Design review of a minibinder against a Callosobruchus maculatus lectin domain

The target is a C-type lectin domain-containing protein from Callosobruchus maculatus.

Target sequence: MKLVSIESLEKSELLVAGLTQFLGDSQSMKFWTSGKRYGNTWIWDSTGYPARYTNWGPGQPSKKGRKKTCIEAVLNITAETLKWNNMDCSVANYFICESPVHSQVHYVEP

Starting binder sequence: LKEEYKKKILNFLLAFLKSPNVEETKAFKDFLKVVSEVGAKEATKLGNEVIKENKLPIPMFFINEGGELIVSLVGPPKSVEEILSQ

Predicted structure:
């Protein structure tokens, strides 16, 4: 299992829908992702690719604090949003892991 | 009827929840046959229906742009370092 990467709006919207159904009427929750800052670049450690799609929350990413090098996704069920903050990686958050079921699915055709 | 397809998808998801190393199992092979018969989009739809109907702790069942099946879990509060050390 690897921490989730949010590479597209489509994936973000699926996460919102699924997390909302899974959690019910919770107001807000924060989840660790695989996103990490290397210098001035945000990379999904789970894939090794830079984050081209971004969905930073208001005032994010924060320049305050050199230790805020991890991406947390903030679920707002009412607004149906999953905005990002940078945060100190040592903070305890819920987390989303994903497991790609292996590459044999790549050969499935309609 | 699509009930047979849903049964095979359920069997796969239950096996996955027990052990993520499902790639060599009959349950996974049966799941791949369902995907081949109905296509990736319909299989994704049926999978999310199965999750909802059975209240499985799987917030996301999704086939990505690369054709990979992604199944997600939510874990309890931990630091990133604690998560990665598991």
């Amino acid at each position: 299992m690897k921490l989730v990467s949010i590479e597209s709006l489509e994936k973000s919207e699926l996460l919102v829908a699924g997390l909302t159904q899974f959690l019910g009427d919770s107001q807000s929750m924060k989840f660790w992702t695989s996103g990490k800052r290397y210098g001035n670049t945000w990379i999904w450690d789970s894939t090794g690719y830079p984050a081209r799609y971004t969905n930073w929350g208001p005032g994010q990413p924060s320049k305050k604090g050199r230790k805020k090098t991890c991406i947390e996704a903030v679920l707002n069920i009412t607004a149906e949003t999953l905005k990002w903050n940078n945060m100190d990686c040592s903070v305890a958050n819920y987390f989303i892991c994903e497991s790609p079921v292996h590459s044999q699915v790549h050969y499935v055709e309609p | 009827l699509k009930e047979e397809y849903k049964k095979k998808i359920l069997n796969f998801l239950l096996a996955f929840l027990k052990s993520p190393n499902v790639e060599e199992t009959k349950a996974f092979k049966d799941f791949l046959k369902v995907v081949s018969e109905v296509g990736a989009k319909e299989a994704t739809k049926l999978g999310n229906e199965v999750i909802k109907e059975n209240k499985l702790p799987i917030p996301m069942f999704f086939i990505n742009e690369g054709g990979e099946l992604i199944v997600s879990l939510v874990g309890p509060p931990k630091s990133v370092e604690e998560i990665l050390s598991q």

All structures and effects on binding here are computed predictions, plausible but unmeasured.

Round 1 changes P to R at binder position 77 and is predicted to be neutral. Both loop residues lie against target A92, N93 and Y94. Arginine adds a hydrogen bond to the A92 backbone without evident benefit, so the starting design remains the baseline.

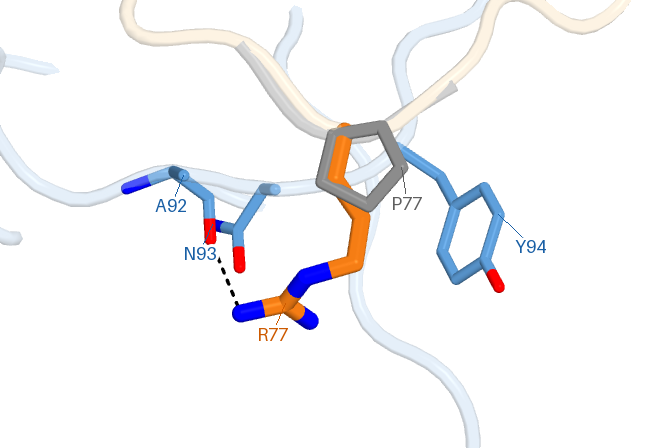
P to R at position 77, with the old side chain gray, the new one orange and target A92, N93 and Y94 blue. Here and below, any dashes link polar atoms that lie close in one sampled model; the description keeps to bonds found in a majority of the models.

Round 2, E to S at loop position 23, is predicted to be harmless. Glutamate rests on target H102 and hydrogen-bonds to its backbone, while serine only grazes H102 and S103. That bond appears dispensable, but the baseline stays.

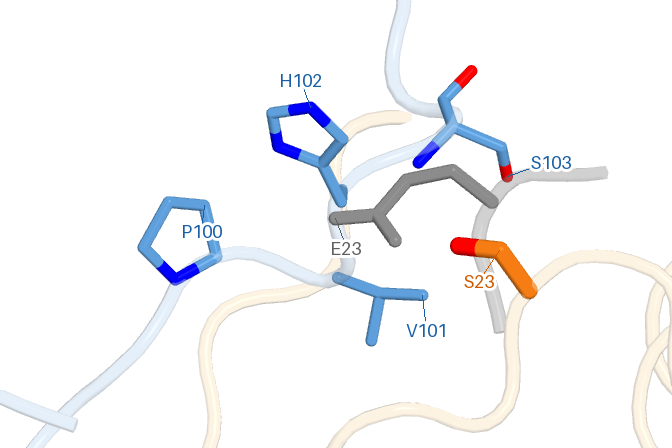
E to S at position 23, with target H102 and S103.

In round 3, F to A at position 28 in the second helix comes out level and is not kept. The ring's contacts with target V101 and V105 disappear, as does binder E23's bond to target H102, suggesting that this patch contributes little.

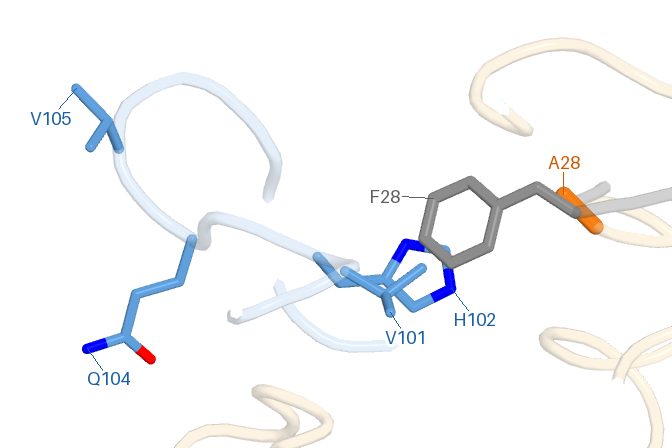
F to A at position 28, with target V101, H102 and V105.

Round 4 changes L to E at position 84 in the fourth helix and comes out ahead in the prediction. Leucine hardly reaches target L3, whereas glutamate forms a salt bridge with target K36, which probably outweighs repulsion from nearby target D45. Binder P59 also gains contact with target G18. E84 joins the baseline.

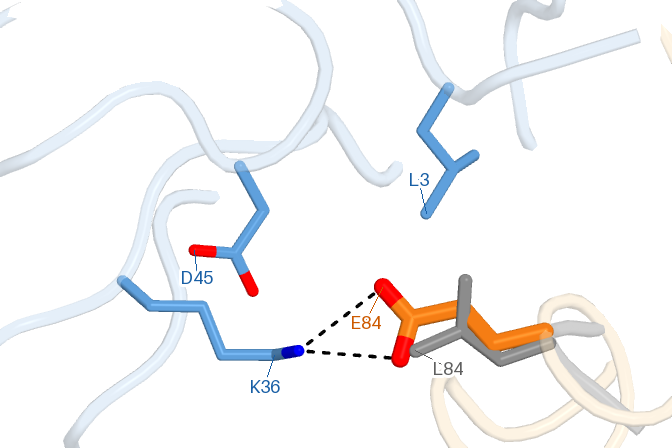
L to E at position 84, with target L3, K36 and D45.

Round 5, P to G at position 77, is predicted to be harmful. Lacking a side chain, glycine gives up most of proline's contact with target A92, N93 and Y94, and binder P59 leaves target G18. Lost packing or a looser loop may explain the cost in this background.

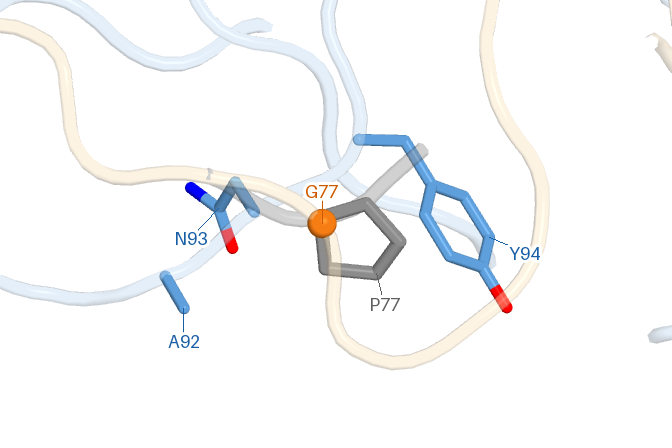
P to G at position 77, with target A92, N93 and Y94.

Round 6 combines E to R at position 23, F to L at position 28 and L to Q at loop position 56, and is predicted to be deleterious. In the baseline, binder F28 contacts target V101, while binder E23 and L56 skim target H102 and F22, respectively. The variant cannot be placed reliably, so its contacts offer no explanation.

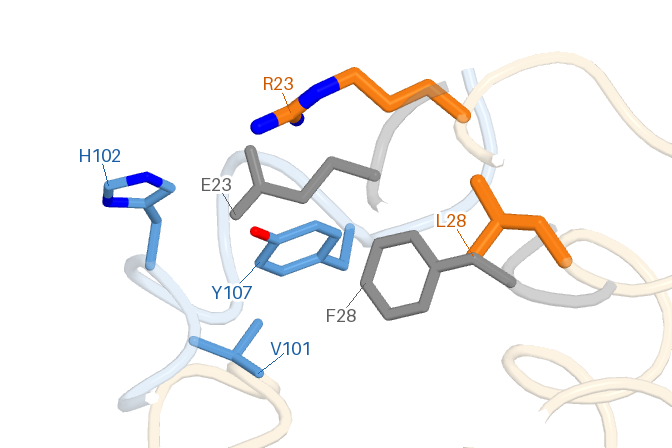
E to R at position 23 and F to L at position 28, laid onto the earlier pose, with target V101, H102 and Y107.

In round 7, E to K at position 23 comes out behind in the prediction. Either residue only brushes target H102. Since serine was tolerated earlier, positive charge may be the difficulty, but the contacts do not show why.

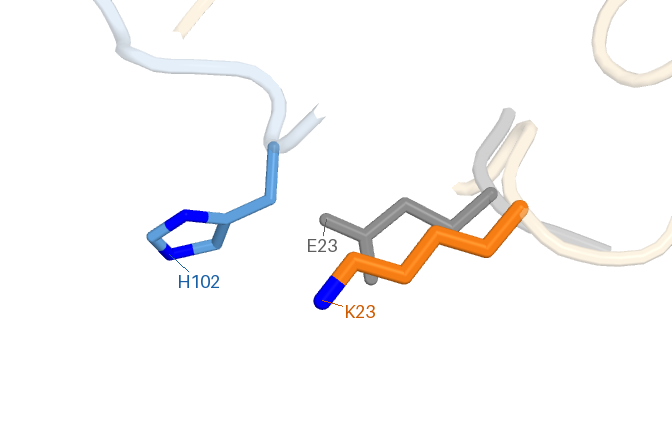
E to K at position 23 near target H102, with the old binder laid onto the new pose.

Round 8 changes V to K at position 71 in the second strand and is predicted to be beneficial. Valine's backbone hydrogen bond with target S99 gives way to faint contact with C97, E98 and S99, and the binder shifts. Its F16 now meets target F95 and C97, and its P20 forms a backbone hydrogen bond with target M1, while its P59 loses target G18 and L19 and its M60 loses target L15. The gain probably comes from this new seating more than from lysine's own contacts. K71 is carried forward.

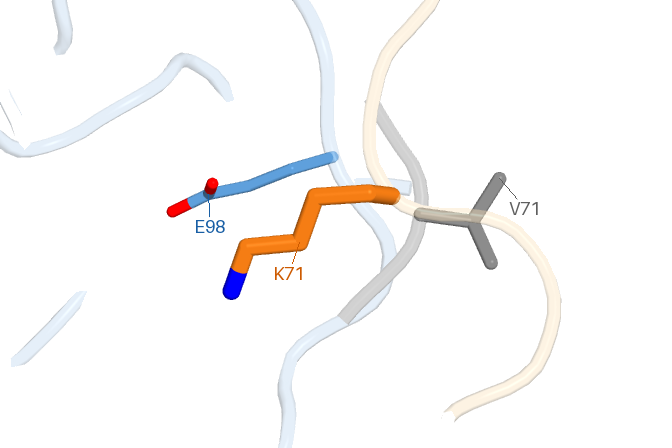
V to K at position 71, with target E98.

Round 9 brings together S to E at position 36, P to I at position 59 and L to E at position 69, and is predicted to be helpful. In the binder's second strand, E69 makes a backbone hydrogen bond with target V101 where leucine had no stable contact. In its first strand, I59 covers target F22 and L23 as proline did, and in its second helix, E36 just reaches target H102. Binder V35 gains target V101 and binder E65 settles against target K11, near the like-charged E10, while binder P76 loses its packing with target F95. Longer strand pairing is a plausible cause, though no mutation is isolated. All three enter the baseline.

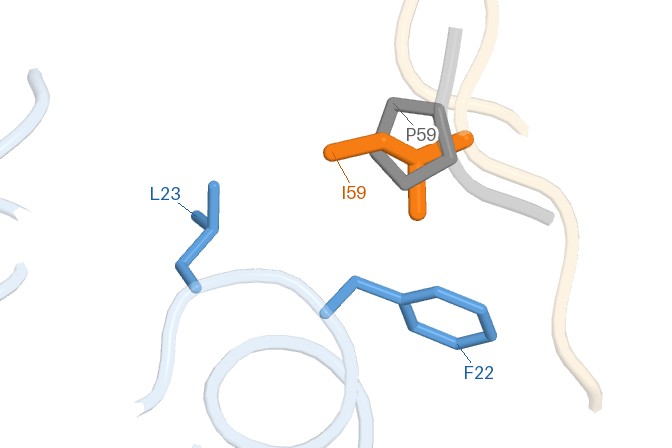
P to I at position 59, with target F22 and L23.

Round 10 changes E to F at position 69, S to R at position 79 and I to V at position 83, and comes out far behind in the prediction. Binder F69 keeps the backbone bond and adds target S103, and loop residue R79 still lies on target S90. In the fourth helix, the shorter V83 retains target L3 and F95 but loses W32. Binder V35 and I63 also lose target V101 and L15, respectively. Poorer hydrophobic filling may contribute, but the blame cannot be divided.

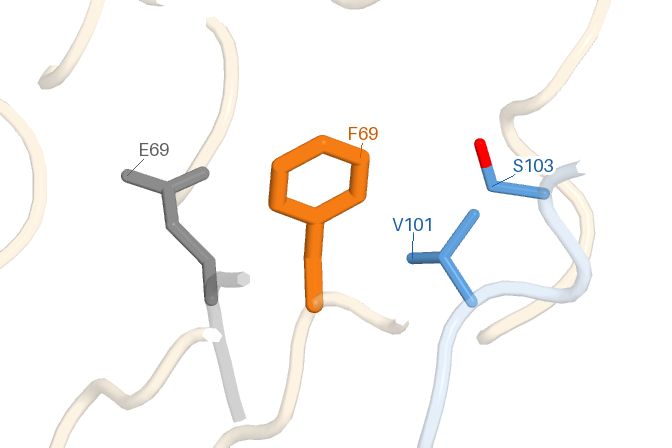
E to F at position 69, with target V101 and S103.

Round 11 combines P to I at position 20, E to D at position 65 and P to G at position 77, and is predicted to be strongly deleterious. The binder's loop residue I20 keeps target M1 and F95 and adds C97, and its first-strand D65 stays beside target E10 and K11. Binder E23 gains a hydrogen bond to target M1, but binder V35 loses target V101. Glycine again loosens contact with target A92 through Y94, making it a suspect, though an unproven one.

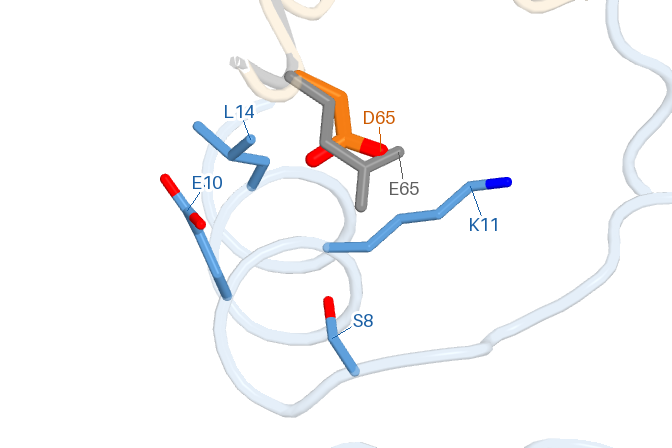
E to D at position 65, with target S8, E10, K11 and L14.

In round 12, P to E at loop position 76 is predicted to be very harmful. Both residues make only glancing contact with target N93, Y94 and F95, although binder I63 loses target L15. The local contacts explain little; proline may hold the loop in a useful shape.

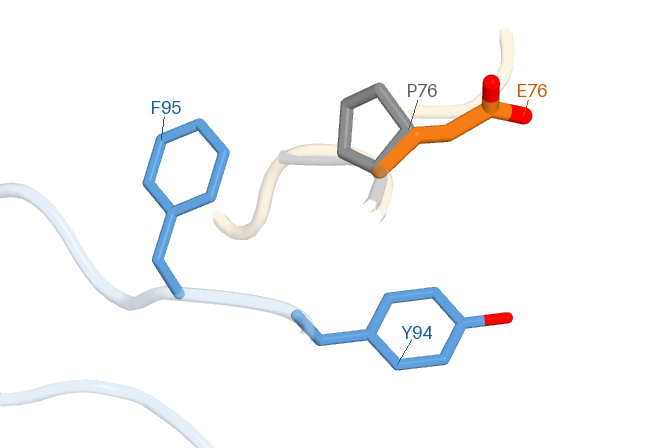
P to E at position 76, with target Y94 and F95.

Round 13 changes F to V at position 28, E to K at position 68 and V to N at position 74, and comes out far behind in the prediction. Position 28 loses a marginal contact with target S99, and position 68 still just skims target P100. Position 74, in the second strand, trades target F31 and Y94 for F95. The binder also loses its P20 and E23 contacts with target M1 and its I59 contact with target L23. A polar amide probably suits the aromatic patch poorly, though it is not tested alone.

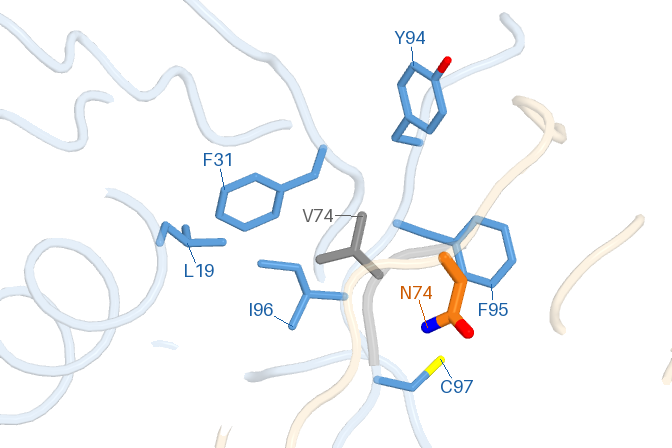
V to N at position 74, with target F31, Y94 and F95.

Round 14 tries P to G at position 77 alone on the current baseline, and it is predicted to be strongly harmful. Contact with target A92 through Y94 fades again, and binder V35 and I63 lose target V101 and L15. The effects of a looser loop may reach across the interface.

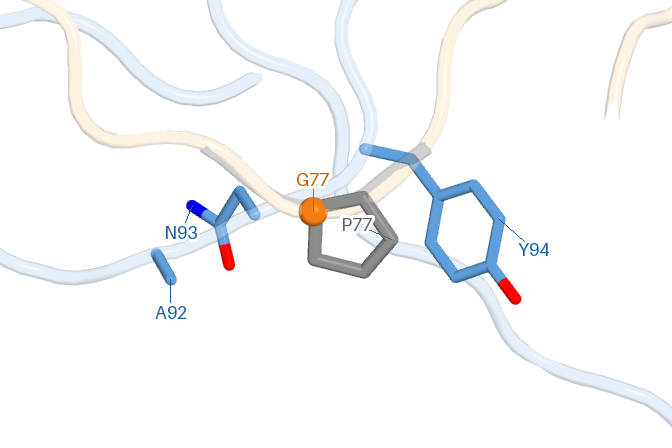
P to G at position 77, with target A92, N93 and Y94.

In round 15, F to I at position 16 in the first helix is predicted to be highly deleterious. Phenylalanine spans target M1, F95 and C97, whereas isoleucine reaches only M1. Binder P76 regains target F95, but binder I83 and V35 lose target W32 and V101. The broad ring seems to fill a space that a smaller, branched side chain cannot.

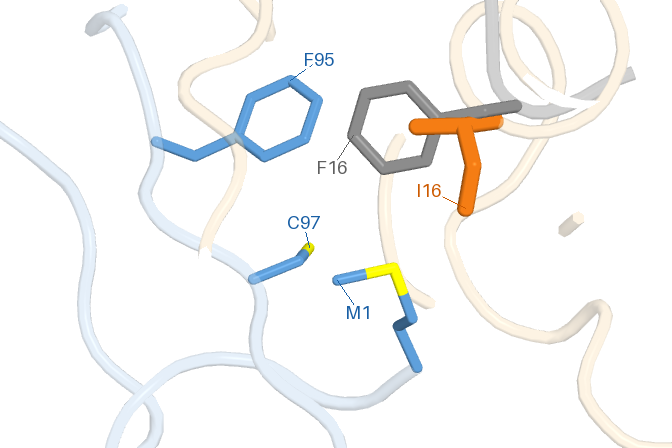
F to I at position 16, with target M1, F95 and C97.

Round 16 combines I to T at position 70, K to V at position 71 and P to G at position 77, and comes out ahead in the prediction. Position 70 moves from target E98 to S99 and P100. The baseline's K71 by now touches target M1 and has a backbone bond with target S99; valine keeps that bond and lies against S99 and V101 instead. Binder E65 gains contact with target E10, and binder I63 loses target L15. Glycine still scarcely meets target A92 through Y94. Because it is unfavorable alone, the strand mutations probably compensate, perhaps because threonine and valine both suit an extended backbone. All three are kept.

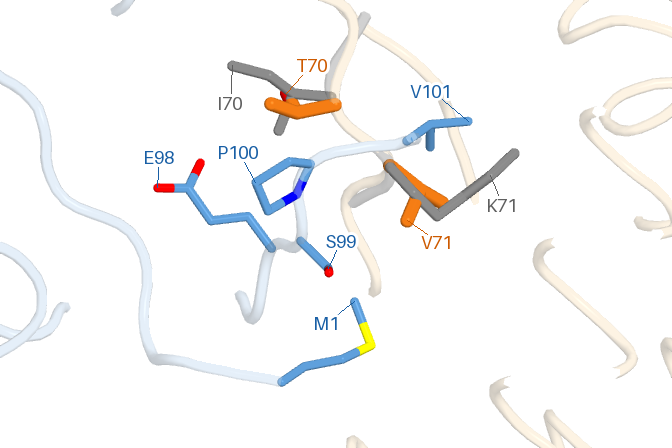
K to V at position 71 and I to T at position 70, with target M1 and E98 through V101.

Round 17, E to D at position 81 in the fourth helix, is predicted to be neutral. Glutamate rests on target S90, while the shorter aspartate only grazes target C89. The lost contact seems unimportant, and the baseline stands.

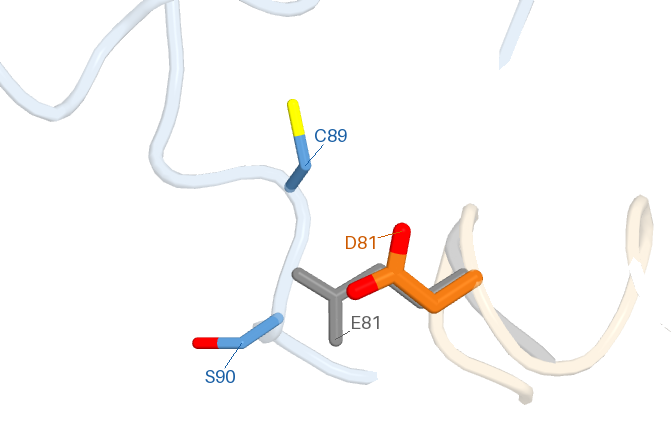
E to D at position 81, with target C89 and S90.

The best design is the one from round 16, which comes out far ahead of the start in the prediction. It carries E36, I59, E69, T70, G77 and E84, with position 71 back to valine, and its interface is modelled with confidence.

Final binder sequence: LKEEYKKKILNFLLAFLKSPNVEETKAFKDFLKVVEEVGAKEATKLGNEVIKENKLPIIMFFINEGGEETVSLVGPGKSVEEIESQ

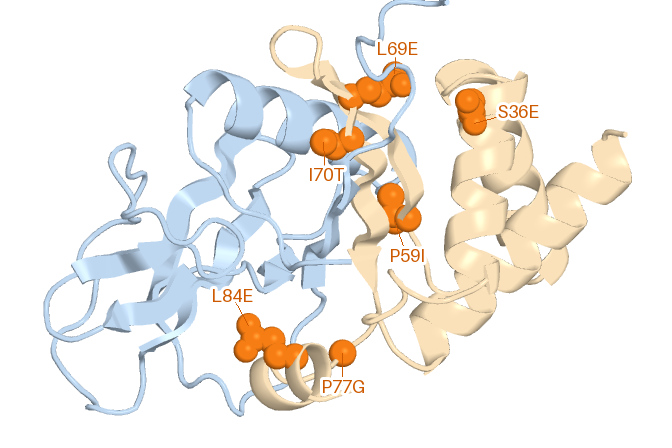
The final complex, with the target pale blue, the binder pale orange and side chains that differ from the start as orange spheres.

The predictions favor a binder that pairs its backbone with the target's, with binder positions 69, 71, 73, 75, 78 and 80 bonding to target V101, S99, C97, F95, N93 and C89, respectively. Small branched residues at 70 and 71 do well together. Around this strand, they favor an aromatic ring at 16 against target M1, F95 and C97, and an acid at 84 facing target K36. With less certainty, since the evidence comes from combined mutations, they favor valine at 74 against target F31 and Y94, a nonpolar residue at 83 large enough to reach target W32, and nonpolar cover at 59 for target F22 and L23.

The predictions argue against isoleucine at 16, lysine at 23 and glutamate in place of binder P76. Position 77 is safer with a side chain that reaches target A92 through Y94, since glycine comes out ahead only alongside the mutations at 70 and 71.